# Questions and Answers on a Nanobody Against a CRP/FNR Family Regulator

The surface that the binder covers is mostly helical. Leucine, isoleucine and valine side chains form a nonpolar patch, with histidine, arginine and aspartate around it, and nearby loops add a polar edge of glycine, serine and asparagine. It belongs to a CRP/FNR family transcriptional regulator, an anaerobic regulatory protein from Alteromonadales, and the binder is a nanobody. The structures and effects described here are computed, not measured: every effect rests on how a structure prediction model scores the interface.

Target sequence: MSLDINKVVIKTSLTSCFGSHFKEVEGANAFIDELAEDAEEVSFAQGEYVFREKDAPEYVYIPESGSLMLERSTASGSRQVFAFLFTGNLAGLSENVSYSFSAKALTNCVVIRISRKLMQDIFDKYPAVAKRYHDVTGHILSLILDQLFIMGQKSAHQRLAHFLLDMEHRLGRGTHRFLLPMSRQDIADYLGMSLETASRGFSKLKKDGLISIESNYQITVTDSEKLISYAD

Starting binder sequence: QVQLVESGGGLVQAGGTLKLSCAASGSIFIMSQMAWYRQAPGKQRELVASIIGGYFINYADSVKGRFTISKDNAENTLYLRMNSLKPEDTAVYYCKATRLSGFTLDEYWGQGTQVTVSS

This is the structural model for those sequences.
């Protein structure tokens, strides 16, 4: 019973990593079944590192519950935050000899981990799946590059508004209310602004009636149309 | 819940013009790459045109110079203006929104609108 339930959740999480229509790809079901046989659930407490930059990349990780943050220290000693990962997001799949980022649990987490070596070996058995993965990865890279240009055209306040709309979509479960699992400093480091600038941005959005803020970082988007316009 | 609803399809004579619309939820509209795809009977779904941020517009070679993709952010509507239509443009046309979600793709599709071009 519990093993069968774990396999279903694992298969669902793995399937979500490969985009829509993945189940139509030749060998997709068999590929997922083989990965699920090796997959393990592992728990991490808030503040623990799932993996650290420069460690050997033995595993790929997918959150089932909780939130992760990808971070790295720069040469100047400052911190860069590259991504926030939630249920179904994949971390740690790389061609490098070491992890390029550290993954830190922002909350108590349950994650699926899979041997990176095994995943590569299974890809070799399923060429249509491997091609789908290459195509999806190429599309992700293209969107990242486009977003770098687009965000470079936005003010700090526009980037914050865009971030909140992104979190509403990813965390709101179809509502306008969500809990931010990261700190204001984490958000500032992610958006490339000072903590002071981020704090002023939150205050302005609240004052202008676009969001409300409750204890425990709970956000409600109170005027979606204005926030969308502000982010544009 | 994300919804994409296409309209404006129909029957048209070769050489004619149609304008397709795709109504979308506001947040998905501004945060996504928006695109038109088409699928002719017995063929795979293919990209027709895409737009992201108003800066990056791409067209399939088969439609360049004839089709124009555009966005209206105030109306949360994506458009495809199709000129000089040919019988080979006959297909179901789909609206697609694609966005990054942590290093994965969230992809949303409309139900499609039929375009038929008679010779």
């Amino acid at each position: 019973m519990s093993l069968d339930i774990n396999k279903v959740v694992i298969k669902t999480s793995l399937t979500s990593c490969f985009g829509s229509h993945f189940k139509e790809v030749e060998g997709a079901n068999a590929f997922i079944d083989e990965l699920a046989e090796d997959a393990e659930e592992v728990s991490f407490a808030q503040g623990e590192y799932v993996f650290r930059e420069k460690d050997a990349p033995e595993y790929v990780y997918i959150p089932e519950s909780g939130s992760l943050m990808l971070e790295r220290s720069t040469a100047s000693g400052s911190r860069q935050v590259f991504a926030f990962l939630f249920t179904g997001n994949l971390a740690g799949l790389s061609e490098n000899v070491s992890y390029s980022f550290s993954a830190k649990a922002l909350t108590n987490c349950v994650v699926i981990r899979i041997s990176r070596k095994l995943m590569q070996d299974i890809f070799d058995k399923y060429p249509a799946v491997a091609k789908r993965y290459h195509d999806v990865t190429g599309h992700i890279l293209s969107l990242i590059l486009d977003q770098l240009f687009i965000m470079g055209q936005k003010s700090a306040h526009q980037r914050l508004a865009h971030f909140l709309l992104d979190m509403e979509h990813r965390l709101g479960r179809g509502t306008h209310r969500f809990l931010l699992p990261m700190s204001r400093q984490d958000i500032a480091d992610y958006l490339g602004m000072s903590l002071e600038t981020a704090s002023r941005g939150f205050s302005k959005l609240k004052k202008d009636g676009l969001i409300s803020i409750e204890s425990n970082y709970q956000i409600t988007v109170t005027d979606s149309e204005k926030l969308i316009s502000y982010a544009d | 819940q994300v919804q994409l609803v296409e309209s404006g399809g129909g029957l048209v004579q070769a050489g004619g013009t149609l304008k397709l619309s795709c109504a979308a939820s506001g947040s998905i509209f501004i945060m996504s790459q928006m695109a038109w795809y088409r699928q002719a009977p017995g063929k795979q779904r293919e990209l027709v045109a895409s737009i992201i941020g108003g800066y990056f517009i791409n067209y399939a070679d088969s439609v360049k110079g004839r089709f124009t993709i555009s966005k209206d952010n105030a109306e949360n509507t994506l458009y495809l203006r199709m000129n000089s239509l040919k019988p080979e443009d006959t297909a179901v046309y789909y609206c697609k929104a694609t966005r990054l979600s942590g290093f994965t793709l969230d992809e949303y599709w409309g139900q499609g609108t039929q375009v038929t071009v008679s010779s």

Residues are numbered sequentially along each chain. In the starting model, the binder's third loop (CDR3) does much of the work. Its Leu100 and Leu105 lie on the target's nonpolar helices, its Arg99 pairs with the target's Asp166, and its Glu107 reaches the target's Ser20 and Arg132. CDR1 and CDR2 cover neighboring helical surface. Each variant below is compared with the best design so far.

1. Determine whether predicted binding rises after Gly54→Ser in CDR2 together with Arg99→Lys in CDR3. Result: Yes, it is predicted to rise, and this variant becomes the best design so far. Residue 54 has no steady target contact before or after. Arg99 forms a salt bridge with the target's Asp166 and a hydrogen bond to its His169. Lys99 keeps the salt bridge and the contact with His169 but loses that hydrogen bond, and it sits near the like-charged Arg170 of the target. The binder's Ser101 gains a hydrogen bond to Arg170. The contacts do not clearly explain the gain, and the two replacements are not separated.

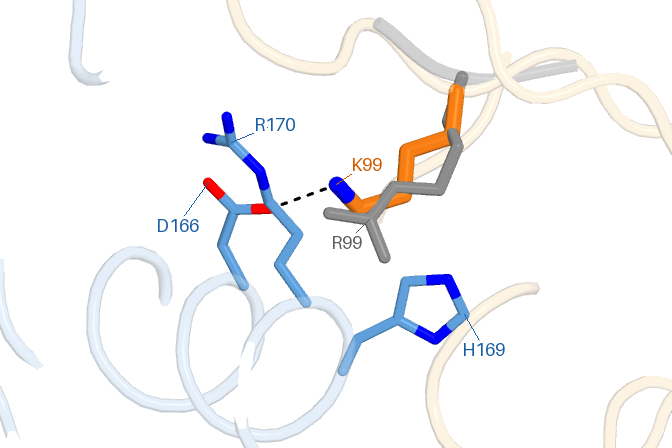
Close-up of Arg99→Lys, with the old side chain gray, the new one orange and the target's Asp166, His169 and Arg170 blue. Only one of the repeated predictions is pictured each time, with dashes for its possible hydrogen bonds; a bond that most other predictions lack is treated as absent in the text.

2. Statement: Asp106→Glu, in CDR3, would impair predicted recognition of the target. True? Result: Not true; recognition is predicted to improve, and the replacement is carried forward. Asp106 makes only marginal contact with the target's His169, whereas Glu106 forms a hydrogen bond to it. The likely reason is length, since glutamate carries the same charge on a longer side chain. Nearby, the binder's Ser101 gives up its hydrogen bonds to the target's Asn89 and Arg170, though it still touches Arg170.

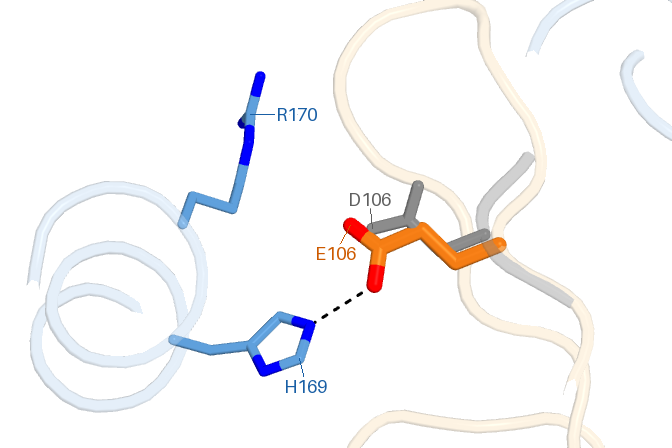
Close-up of Asp106→Glu with the target's His169 and Arg170.

3. How should the variant with Thr98→Asp and Leu105→Lys, both in CDR3, be ranked against the best design so far in predicted binding? Result: Far below it, so the best design so far is unchanged. Thr98 rests against the target's His139, and Leu105 against its Val136, His139 and Ile140. Neither Asp98 nor Lys105 is placed with confidence in the model. Charged side chains probably suit this largely nonpolar patch poorly, but the pair does not show which replacement costs more.

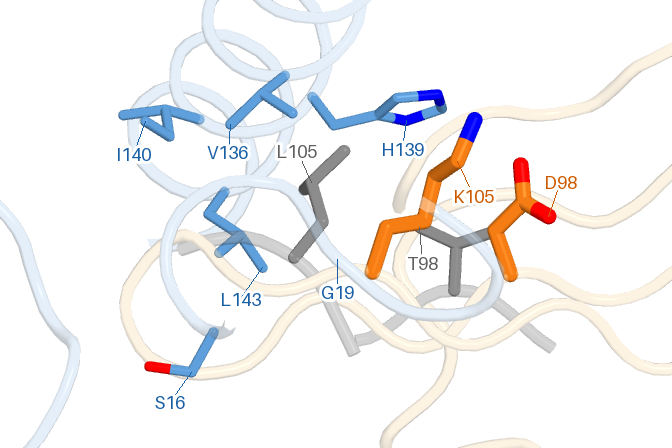
Close-up of Leu105→Lys and Thr98→Asp with the target's Ser16, Gly19, Val136, His139, Ile140 and Leu143.

4. Do Phe29→Leu in CDR1 and Ile52→Met in CDR2 render the binder less effective in the prediction? Result: No, more effective, and both replacements are carried forward. Residue 29 has no steady target contact in either form. Ile52 touches the target's Asp146 and Ile150; Met52 keeps both and adds Leu143 and Gln147. The binder's Ile30 also gains contacts with the target's Ala231 and Asp232. Methionine's longer nonpolar side chain may account for the wider contact at 52, though the two replacements were only tried together.

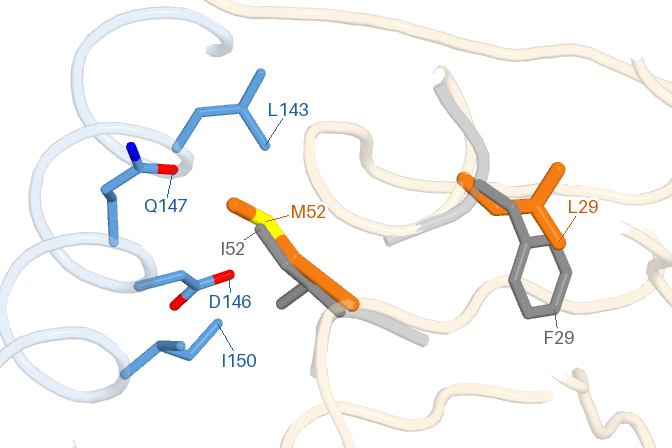
Close-up of Ile52→Met and Phe29→Leu with the target's Leu143, Asp146, Gln147 and Ile150.

5. State how Ser101→Asp and Tyr108→Ser, both in CDR3, alter the predicted interaction between binder and target. Result: The interaction is diminished, and the best design so far stands. Residue 101 keeps its backbone hydrogen bond to the target's Asn89, and Asp101 adds a side-chain hydrogen bond to Asn89 and a salt bridge with Arg170. Tyr108 has only a slight contact with the target's His169, and Ser108 has none that is steady. Meanwhile, the binder's Ile30 loses Ala231 and Asp232 of the target. The new polar contacts evidently do not make up for the other changes, but the contacts do not say why.

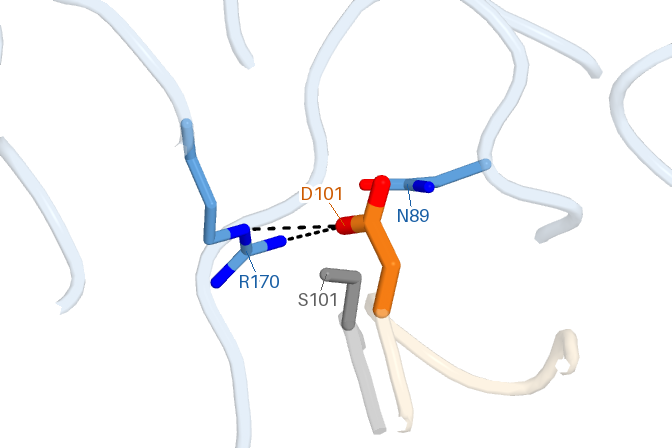
Close-up of Ser101→Asp with the target's Asn89 and Arg170.

6. True or false: relative to the best design so far, Ile28→His in CDR1 with Lys99→Asn in CDR3 would favor predicted binding. Result: False; it would strongly disfavor binding, and neither replacement is kept. Lys99 forms a salt bridge with the target's Asp166, while Asn99 retains only the contact with His169. Ile28 grazes His169, and His28 instead lies against the target's Ile228. The whole pose shifts, and the binder's Ile30 loses Ala231 and Asp232. Neutral asparagine cannot replace lysine's charge pairing, a plausible part of the loss, although His28 may contribute too.

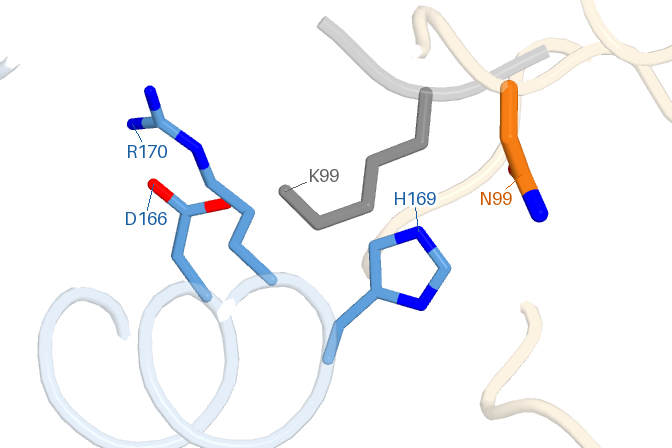
Close-up of Lys99→Asn with the target's Asp166, His169 and Arg170.

7. Determine whether predicted binding rises after Tyr55→Phe in CDR2. Result: No, it stays about flat, and the best design so far keeps Tyr55. Both side chains rest against the target's Phe149 and Gln153. Phenylalanine lacks only tyrosine's hydroxyl, so the aromatic ring appears to be what matters here. Elsewhere, the binder's Leu105 loses contact with the target's Val136 and His139 but gains a backbone-to-backbone hydrogen bond with Ser16.

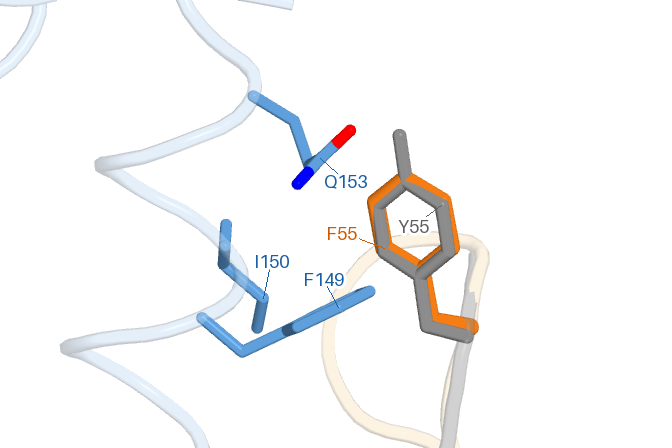
Close-up of Tyr55→Phe with the target's Phe149, Ile150 and Gln153.

8. Statement: Ile30→Val, in CDR1, would impair predicted recognition of the target. True? Result: Not true; recognition stays about steady, and Ile30 remains in the best design so far. Ile30 lies against the target's Ile228, Ala231 and Asp232. Val30 touches His162, Ile228 and Ala231 only lightly. Valine is slightly smaller but still nonpolar, which may be why the thinner contact is tolerated.

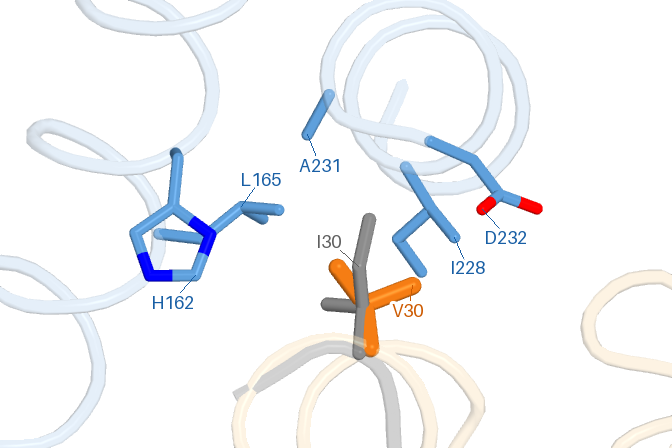
Close-up of Ile30→Val with the target's His162, Leu165, Ile228, Ala231 and Asp232.

9. How should the variant with Ile30→Leu in CDR1 and Glu106→Asp in CDR3 be ranked against the best design so far in predicted binding? Result: Far below it, so neither replacement is carried forward. The pose shifts. Leu30 leaves the target's Ile228, Ala231 and Asp232 for Asp166 and His169, while Asp106 loses the hydrogen bond to His169 and rests against His21. The binder's Met31 also loses Leu165 and Asp166 of the target. The shorter acid at 106 may again reach too little, but the share of each replacement is unknown.

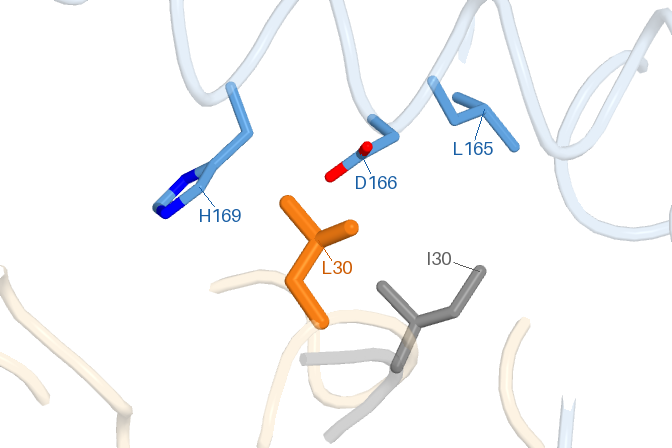
Close-up of Ile30→Leu, the old binder laid onto the new pose, with the target's Leu165, Asp166 and His169.

10. Do Leu100→Ala and Thr104→Phe, both in CDR3, render the binder less effective in the prediction? Result: Yes, far less effective, and the best design so far is unchanged. Leu100 lies against the target's Ile140, Leu143 and Ile144; Ala100 keeps only Leu143. Thr104 forms a hydrogen bond to the target's Asn89, whereas Phe104 turns up against Ser16 and Cys17. The binder's Gln33 also loses its hydrogen bond to the target's His139. Alanine's small side chain probably covers too little of the nonpolar patch, but Phe104 may share the blame.

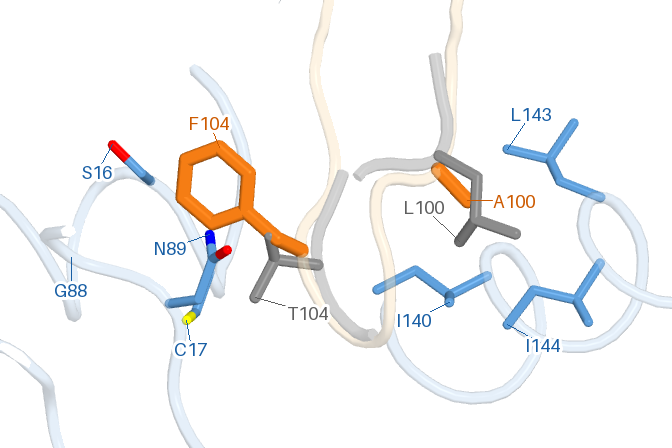
Close-up of Thr104→Phe and Leu100→Ala with the target's Ser16, Cys17, Gly88, Asn89, Ile140, Leu143 and Ile144.

11. State how Ile30→Ser, in CDR1, alters the predicted interaction between binder and target. Result: The interaction is greatly diminished, and Ile30 stays. Ile30 touches the target's Ile228, Ala231 and Asp232, but Ser30 is not placed with confidence. As the only replacement here, it carries the whole predicted loss. Serine is small and polar, so it probably cannot supply the nonpolar contact that isoleucine makes.

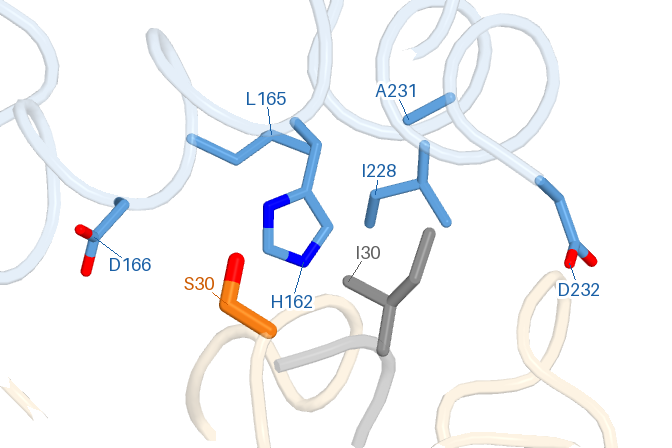
Close-up of Ile30→Ser, the variant laid onto the earlier design's pose, with the target's His162, Leu165, Asp166, Ile228, Ala231 and Asp232.

12. True or false: relative to the best design so far, Tyr55→Gly in CDR2 with Lys99→Arg in CDR3 would favor predicted binding. Result: False; it would disfavor binding, and Tyr55 and Lys99 are both retained. Tyr55 rests against the target's Phe149 and Gln153, and Gly55 has no steady contact. Arg99 keeps the salt bridge with Asp166 and adds a hydrogen bond to His169, while still lying close to like-charged Arg170. Losing the aromatic side chain is a likely cost, but the effect of Arg99 cannot be separated from it.

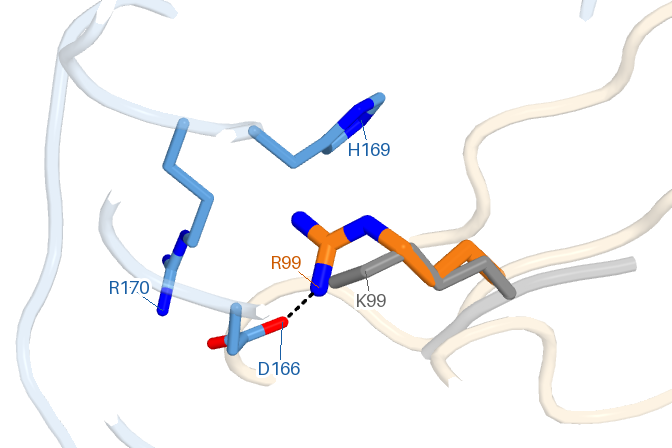
Close-up of Lys99→Arg with the target's Asp166, His169 and Arg170.

13. Determine whether predicted binding rises after Glu107→Asp in CDR3. Result: No, it stays about flat, and Glu107 is kept. Glu107 forms hydrogen bonds to both the side chain and the backbone of the target's Ser20, while the shorter Asp107 makes only slight contact there. Those bonds therefore seem to add little to the prediction, though the contacts do not show why.

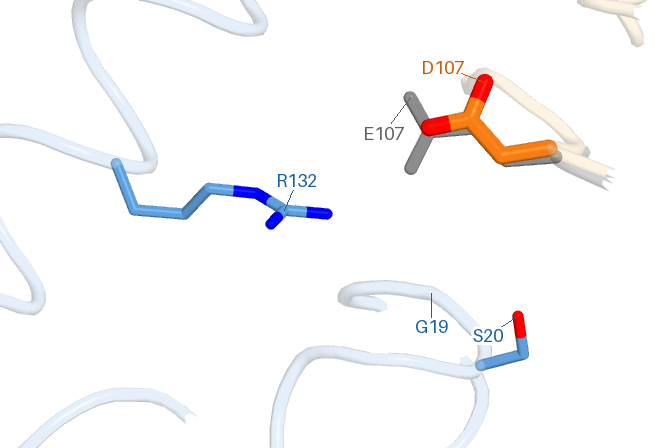
Close-up of Glu107→Asp with the target's Gly19, Ser20 and Arg132.

14. Statement: Thr104→Ile and Tyr108→Gln, both in CDR3, would impair predicted recognition of the target. True? Result: True, recognition would be greatly impaired, and the best design so far stands. Thr104 both touches the target's Asn89 and forms a hydrogen bond to it; Ile104 keeps the touch but not the bond. Tyr108 has a slight contact with His169 that Gln108 lacks. In CDR1, Ile30 loses Ala231 and Asp232 of the target. Isoleucine's side chain cannot form a hydrogen bond, a plausible contributor, but the two replacements are not separated.

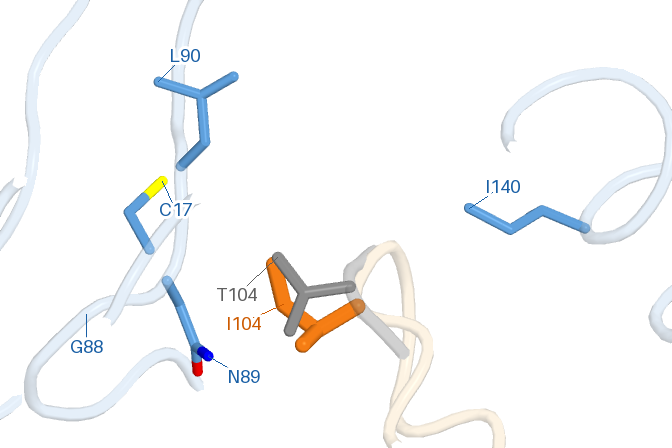
Close-up of Thr104→Ile with the target's Cys17, Gly88, Asn89, Leu90 and Ile140.

The overall best is the design reached with Phe29→Leu and Ile52→Met, which also carries Gly54→Ser, Arg99→Lys and Asp106→Glu. It is predicted to bind far better than the starting design, and its modelled interface is confident.

Final binder sequence: QVQLVESGGGLVQAGGTLKLSCAASGSILIMSQMAWYRQAPGKQRELVASIMGSYFINYADSVKGRFTISKDNAENTLYLRMNSLKPEDTAVYYCKATKLSGFTLEEYWGQGTQVTVSS

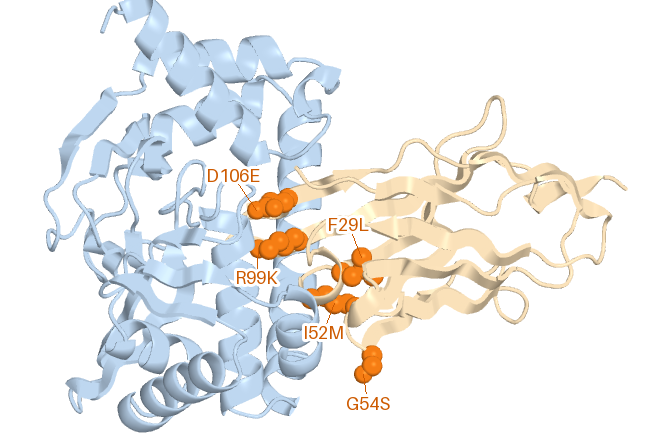
The whole final complex, with the target pale blue, the binder pale orange and the side chains that differ from the start shown as orange spheres.

What does this target want from a binder? The predictions favor nonpolar side chains over the helical patch. At position 30, isoleucine and valine rank level, while serine alone brings a large loss; leucine did poorly too, but only alongside another replacement. Leucine at 100 and 105 and methionine at 52 fit the same pattern, though each was tested only in a pair. Position 55 favors an aromatic ring, with or without the hydroxyl.

Around that patch, the predictions favor matched polar groups. Glutamate at 106 outranks aspartate and reaches the target's His169. A positive charge at 99 pairs with Asp166, but whether lysine truly beats arginine remains open. Threonine at 104 bonds with Asn89, and both variants that lost this bond fell far, each with a second replacement present. Position 107 tolerates aspartate.

The predictions advise against charge at 98 and 105 together, and against a small polar side chain at 30. They also caution that an added salt bridge, as with aspartate at 101, does not guarantee a better design.